Student: The target is a secreted protein or lipoprotein from Streptomyces, possibly just one domain of it: MTVAHPLRTGRRRHRLRGTAGAVALLAATALLAGCSSSDDSKTASSASPSPTASATPSPDPSQEATDEILAVYRGMWKETAKIYGSGSFKGTELTKYAGDKALAKVRVAAIYYQDNDLVVKGEPKLSPKVTALSIGTDPKTATVVDCVDSTNFVPENKKTGKKSELEGDNRRHTQTSKVQWTGRQWLIIDSTIDKDSTC

The binder is a nanobody, numbered sequentially along its chain, and starts as: EVQLQESGGGLVQAGGSLRLSCAASGRTPSIIYMGWFRQAPGKEREFVAEIWLRLKATYYADSVKGRFTISRDNAKNTVYLQMNSLKPEDTAVYYCAADVIVPLIEEYWGQGTQVTVSS

The predicted pose of the binder on its target:
Amino acid sequence: MTVAHPLRTGRRRHRLRGTAGAVALLAATALLAGCSSSDDSKTASSASPSPTASATPSPDPSQEATDEILAVYRGMWKETAKIYGSGSFKGTELTKYAGDKALAKVRVAAIYYQDNDLVVKGEPKLSPKVTALSIGTDPKTATVVDCVDSTNFVPENKKTGKKSELEGDNRRHTQTSKVQWTGRQWLIIDSTIDKDSTC
Amino acid sequence: EVQLQESGGGLVQAGGSLRLSCAASGRTPSIIYMGWFRQAPGKEREFVAEIWLRLKATYYADSVKGRFTISRDNAKNTVYLQMNSLKPEDTAVYYCAADVIVPLIEEYWGQGTQVTVSS
């Protein structure tokens, strides 16, 4: 069973909640970028690095990252809606979009729905924006803030089709998601909804 | 919908022990996660310990492993944080948090309880 066990991803979760500002010190460490060492008999490599990092086909790395992150965020919701609607992870690709606490939350919510004979049909309406992006750090990180409208994303009894009665008169709430670069892809690693928000 | 009430904070000498409680009320069957966080003056809130209720899994920050234990009384909808071998650097306001499914997962916080560890 090689499913990422929530316990292991849970260890990373404590970093997300506690470290929001702690690691500004990125440091210094990386900094040998200009270190031209050659074990050559003559050394004085005269090259100052040309900082004209070649503009890749995308002229703005921050915009490219933003677009990718928003696609990952929407992909996470698409896969989540499949899982909540079917009661099963079969044929879904949630792990392409979510990890750590975000993945664990979907897994536990699906268990809750299954235990209560519920499914959630439909999809929420999304309006996400990237509100913070740190691509010069290790790991690279981002924050997505979304006004998630769950008005038509309502649990219903699997056997009778009766829709759950939901509390509150407004089903639009702010969701904040933490995003992290794994070395090869962006993943949503945690998401929280401010129950007292309206948007 | 869900309310969280912390208790058990106070003043204790270094090396002492305290037990914090977080009592949940309201729609408690929908709670899937409970955790403890702390915030010292001038610092960011940091993770301390958590329990995943349906998975029966617990996790701890490195700074408290071996000294703190989180547990749950299923009958009372209450989680506890047993804090042993307390140090002055454990001084903080301790907050309880819960994740609740409605139908999306929403985060709830208590008001906090002060823990002060004197030298």

Where do they meet?

Tutor: The target offers a helical face bearing Lys101, Lys105, Val108, Tyr112 and Asp115, and a neighboring region of strands and loops that includes Val148, His173 and Ile193. The nanobody's CDR1 and CDR2 lie against the helical face, while CDR3 spans both regions. All structures and binding effects here are predictions from modelled interfaces, not measurements.

Student: What does P29F do in CDR1?

Tutor: It is a poorer predicted binder than the starting design. Pro29 only grazes the target's Tyr112, and the mutant has no reliable pose. Proline may matter more for shaping the loop than for touching the target.

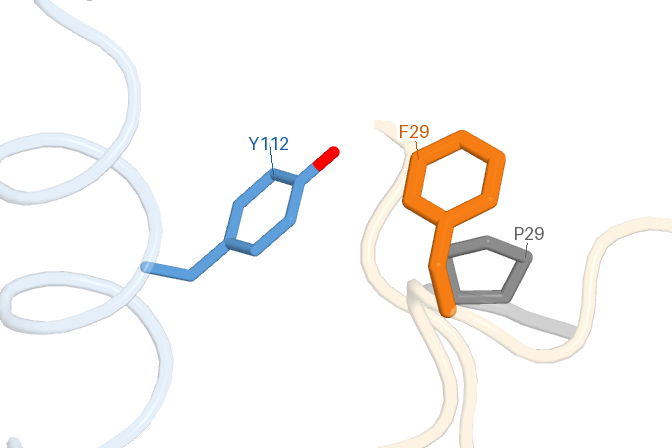
P29F near the target's Tyr112, with the old side chain gray, the new one orange and target residues blue. The close-ups each come from a single predicted structure, whose polar contacts are dashed; the discussion ignores those that don't recur across predictions.

Student: And R54T, in CDR2?

Tutor: Predicted binding is reduced. Arg54 lies against the target's Val108 and Tyr112 and forms a salt bridge with Asp115. The mutant's placement is uncertain, but short, neutral threonine presumably supplies neither the reach nor the charge.

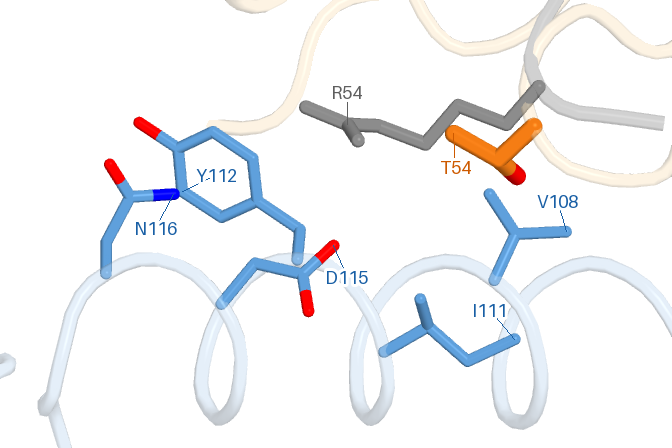
R54T with the target's Val108, Tyr112 and Asp115.

Student: What about L104P, in CDR3?

Tutor: The calculation disfavors it. Leu104 nestles among the target's Trp77, Val148, Ser150, Phe153 and Ile193, a largely hydrophobic pocket. No convincing pose emerges with proline, which probably fills that space less well and constrains the backbone.

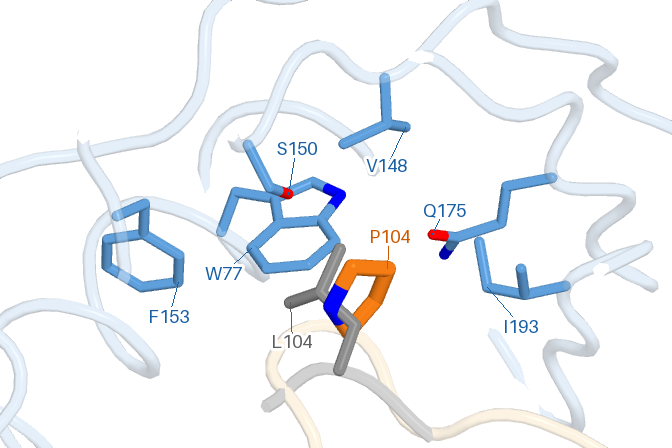
L104P among the target's Trp77, Val148, Ser150, Phe153 and Ile193.

Student: How does E107F fare?

Tutor: It is predicted to bind more weakly. Glu107, in CDR3, touches the target's Thr192 and makes a backbone-to-backbone hydrogen bond with Ile193. A bulky ring might disturb that pairing, though the mutant's pose is too uncertain to tell.

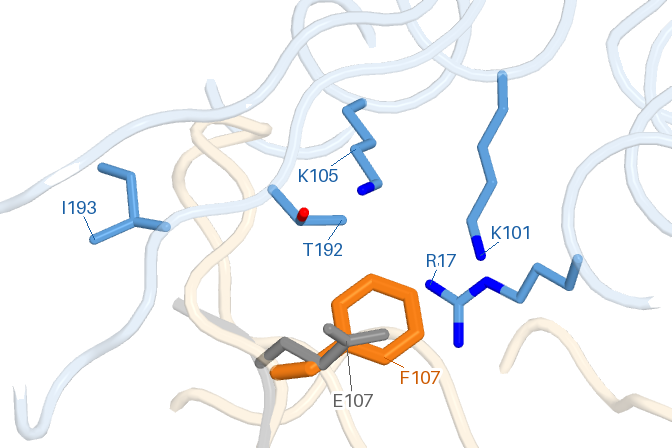
E107F laid onto the earlier design's pose, near the target's Lys105, Thr192 and Ile193.

Student: And Y108F, next door?

Tutor: This is a poorer predicted binder, with no dependable pose. Tyr108 rests against the target's Lys195. Phenylalanine keeps the ring and drops only the hydroxyl, so that contact doesn't explain the loss.

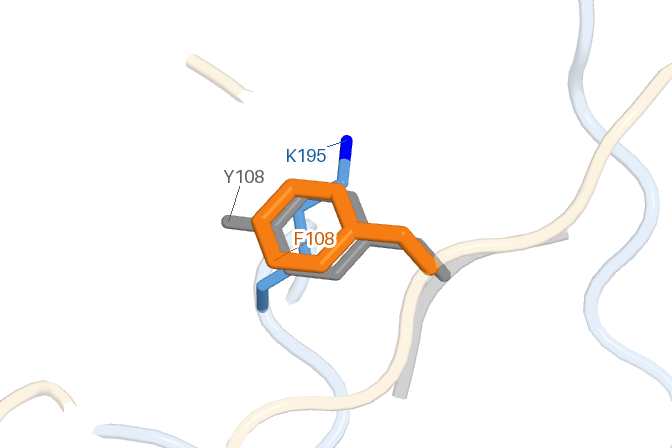
Y108F beside the target's Lys195.

Student: What happens with P103A?

Tutor: Predicted binding is improved, making this the best design so far. Pro103, in CDR3, contacts the target's Pro155 and Leu166, and its backbone hydrogen-bonds to Tyr113. Alanine keeps only the hydrogen bond. The pose shifts, and the binder's Val102 loses its backbone bond to the target's Arg171. Lost contacts hardly explain a gain, but removing proline's rigidity may let the loop settle more comfortably.

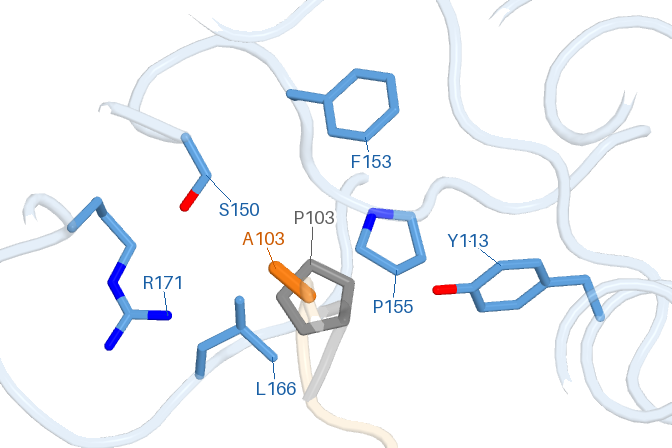
P103A with the target's Tyr113, Pro155, Leu166 and Arg171.

Student: Suppose we add E107R to that.

Tutor: The calculation strongly favors it, and it is carried forward. In the P103A design, Glu107 just touches the target's Thr192. Arg107 keeps that contact and, in a shifted pose, pairs its backbone with those of Ile193 and Lys195, much as neighboring strands do. The binder's Glu106 also gains a salt bridge to the target's Arg171, while CDR1 and CDR2 give up some contact with the helical face.

The backbone pairing may drive the gain. Simple charge matching doesn't account for it, since arginine sits near the target's similarly charged Lys105.

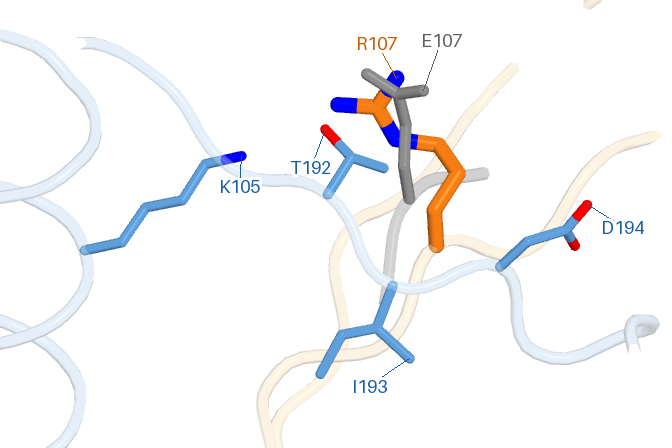
E107R near the target's Lys105, Thr192 and Ile193.

Student: What does E106L do on top of P103A/E107R?

Tutor: It gives a better predicted binder and becomes the best design so far. Glu106 has its salt bridge to the target's Arg171 and lies against Ile193 and Lys195. Leucine gives up the bridge, keeps the packing and adds His173, suggesting that this spot prefers nonpolar bulk to charge.

Elsewhere, the binder's Arg27 gains a salt bridge to the target's Glu167, and Ser30 regains a hydrogen bond to Tyr112. Some CDR3 packing is lost, including that of Leu104 against the target's Phe153.

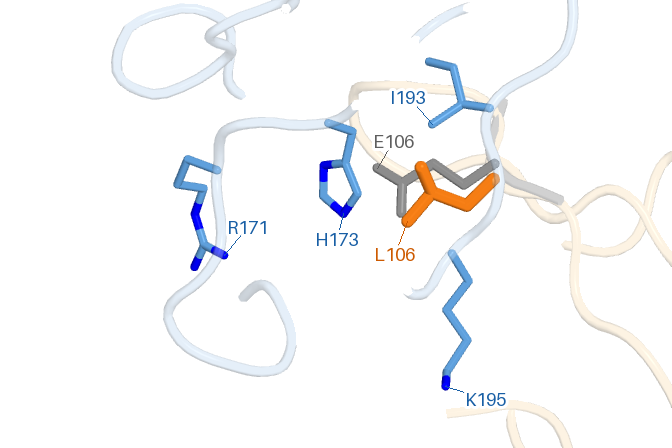
E106L with the target's Arg171, His173, Ile193 and Lys195.

Student: With P103A/E106L/E107R as the reference, what about K56S?

Tutor: Predicted binding is essentially unchanged, so Lys56 stays. Neither side chain at this CDR2 position touches the target consistently. The binder's Ala103 picks up a contact with the target's Phe153, to no evident benefit.

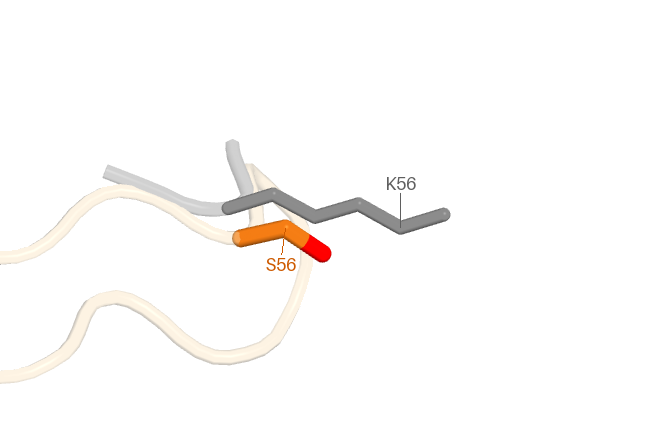
K56S, with no target residue close enough to be drawn.

Student: And L55I?

Tutor: It is predicted to bind about as tightly, and is not kept. Both isomers lie against the target's Val108, so either hydrophobic shape seems to serve. New contacts from CDR3 to the target's Pro155 and Phe153 make no clear difference.

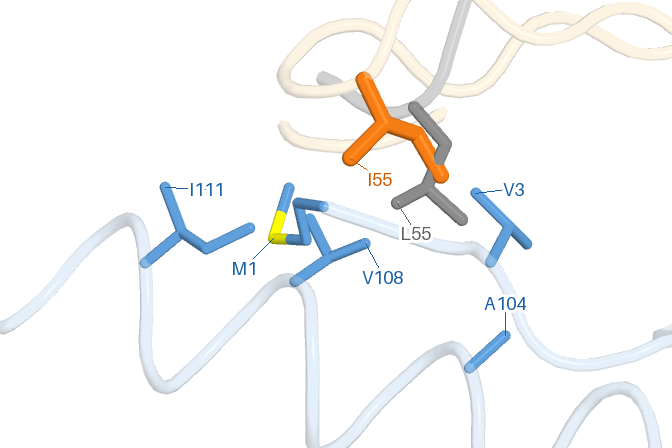
L55I near the target's Ala104, Val108 and Ile111.

Student: How about R107Q?

Tutor: Predicted binding is greatly reduced from the best design so far. Glutamine removes the charge repulsion with the target's Lys105, yet the pose becomes unreliable. Its backbone could in principle pair with Ile193 and Lys195 too, so arginine's length or charge may help in a way the contacts don't reveal.

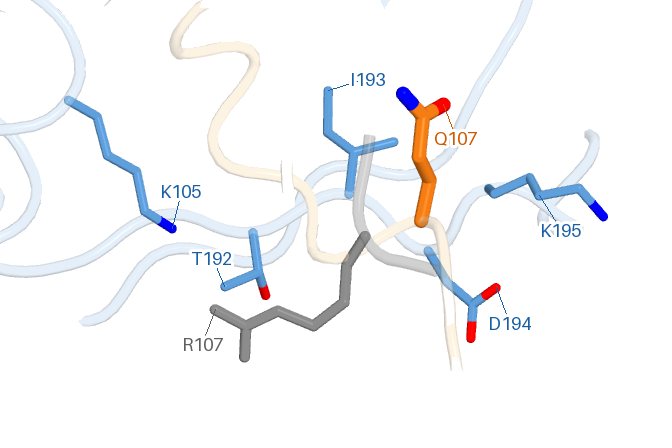
R107Q laid onto the earlier design's pose, near the target's Lys105, Ile193 and Lys195.

Student: What comes of L106D?

Tutor: A much poorer predicted binder, so leucine stays. Leu106 covers the target's His173, Ile193 and Lys195, whereas aspartate reaches only Lys195. CDR3 regains some packing elsewhere, but the binder's Ser30 and Arg54 lose interactions with the target's Tyr112. With both acidic residues trailing leucine, position 106 appears to need a nonpolar side chain with enough reach.

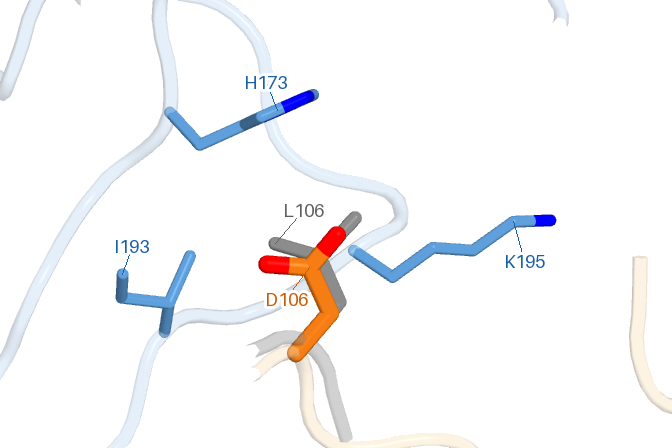
L106D with the target's His173, Ile193 and Lys195.

Student: And I32D, in CDR1?

Tutor: It is strongly disfavored by the calculation. Ile32 sits against the target's Val108, and the mutant finds no trustworthy pose. Putting a carboxylate against that hydrophobic surface would probably cost it water without offering a partner in return.

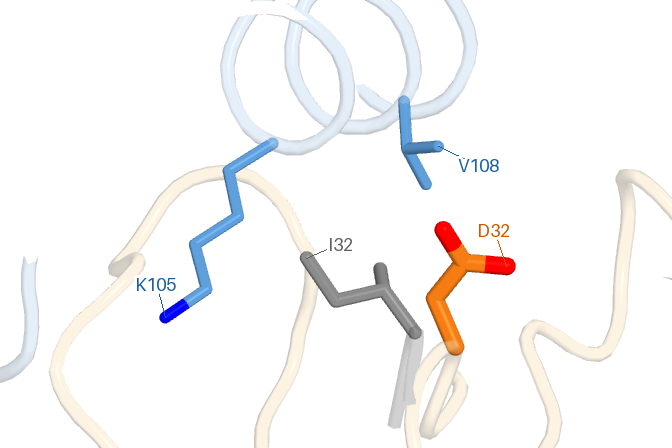
I32D laid onto the earlier design's pose, near the target's Lys105 and Val108.

Student: Does Y59F matter?

Tutor: Predicted binding stays about the same, and Tyr59 is retained. This CDR2 residue touches the target's Pro6 in the starting design, but has no consistent contact in the best design so far. Neither does phenylalanine.

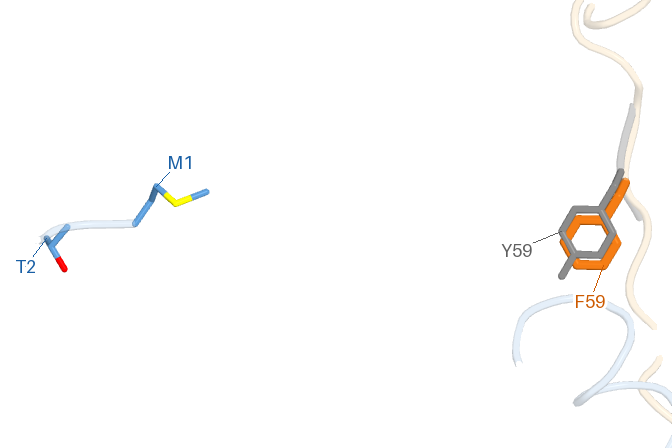
Y59F near the target's Met1 and Thr2.

Student: What about Y108R?

Tutor: The calculation has no real preference, so tyrosine stays. Arginine keeps the packing against the target's Lys195 and forms a salt bridge with Glu167, but the binder's Arg27 loses its own bridge to that residue. One seems simply to replace the other.

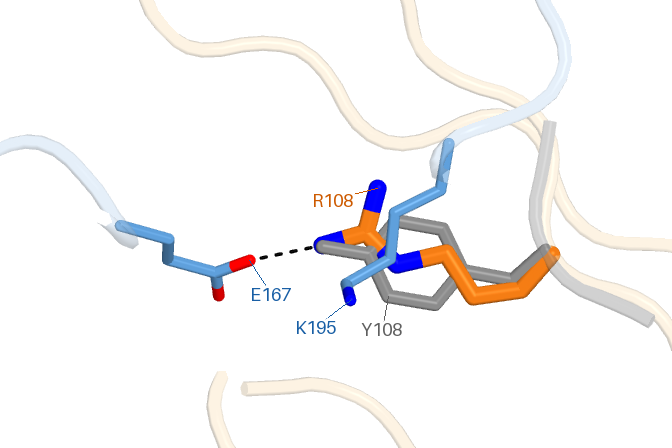
Y108R with the target's Glu167 and Lys195.

Student: How does R107Y compare?

Tutor: It is predicted to bind far more weakly than the best design so far. Arg107's backbone pairing with the target's Ile193 and Lys195 gives way to an uncertain pose. A ring, even with a polar tip, apparently cannot stand in for the flexible, charged chain.

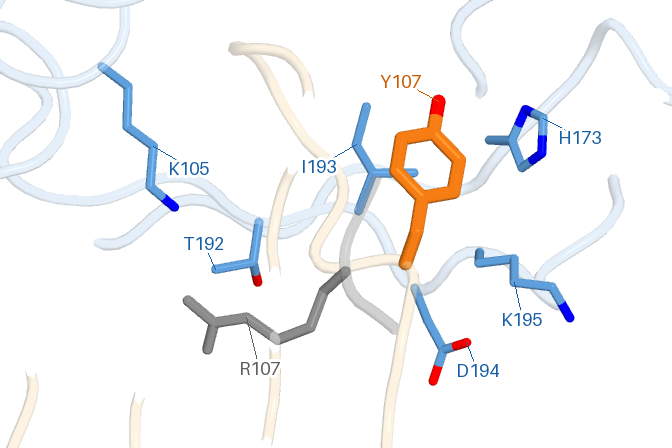
R107Y laid onto the earlier design's pose, near the target's Lys105, Thr192, Ile193 and Lys195.

Student: And R107F?

Tutor: Predicted binding is sharply reduced, again without a credible pose to show that backbone pairing. Since glutamine also fares badly, ring bulk cannot be the whole reason. The preference seems to be for arginine itself.

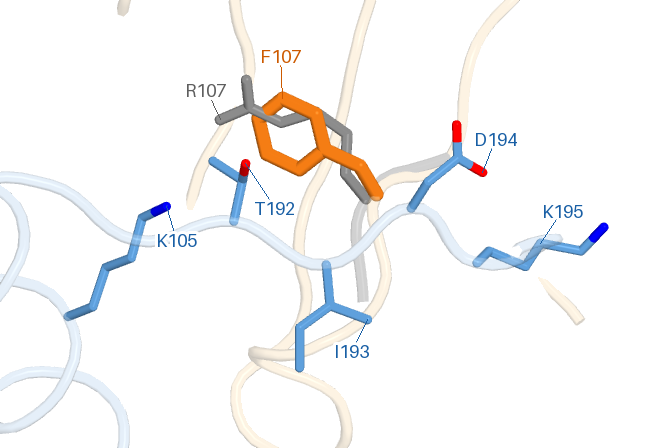
R107F laid onto the earlier design's pose, near the target's Lys105, Thr192, Ile193 and Lys195.

Student: So which design is best overall?

Tutor: P103A/E106L/E107R, a far better predicted binder than the start, with a confidently modelled interface: EVQLQESGGGLVQAGGSLRLSCAASGRTPSIIYMGWFRQAPGKEREFVAEIWLRLKATYYADSVKGRFTISRDNAKNTVYLQMNSLKPEDTAVYYCAADVIVALILRYWGQGTQVTVSS

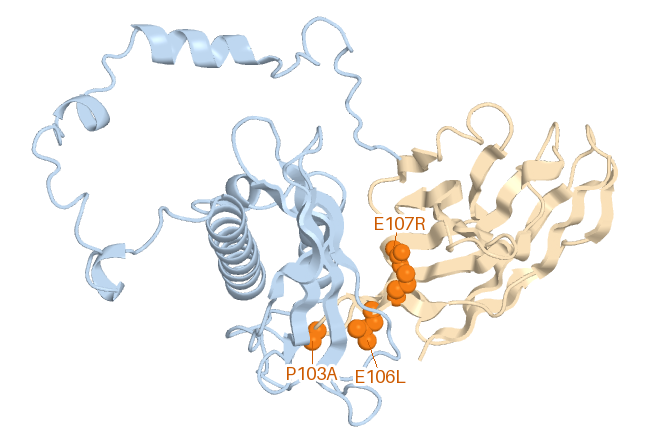
The final complex, with the target pale blue, the binder pale orange and the side chains that differ from the start as orange spheres.

Student: What does this target want from a binder?

Tutor: In CDR3, the predictions favor leucine at 104 in the pocket by the target's Trp77 and Val148, and leucine at 106 against His173 and Ile193. They favor alanine over proline at 103, and arginine at 107, where the backbone pairs with the target's Ile193 and Lys195. On the helical face, they favor the binder's hydrophobic Ile32 against Val108 and its long, positive Arg54 reaching Asp115. The binder's Trp52, Asp99 and Ile101 also contact that face, but are untested.

There is latitude for isoleucine at binder position 55, serine at 56, phenylalanine at 59 and arginine at 108. The predictions argue against acidic residues at 32 and 106, proline at 104, threonine at 54, and glutamate, glutamine, tyrosine or phenylalanine at 107. Phenylalanine at 29 or 108 is also disfavored, at least in the starting design.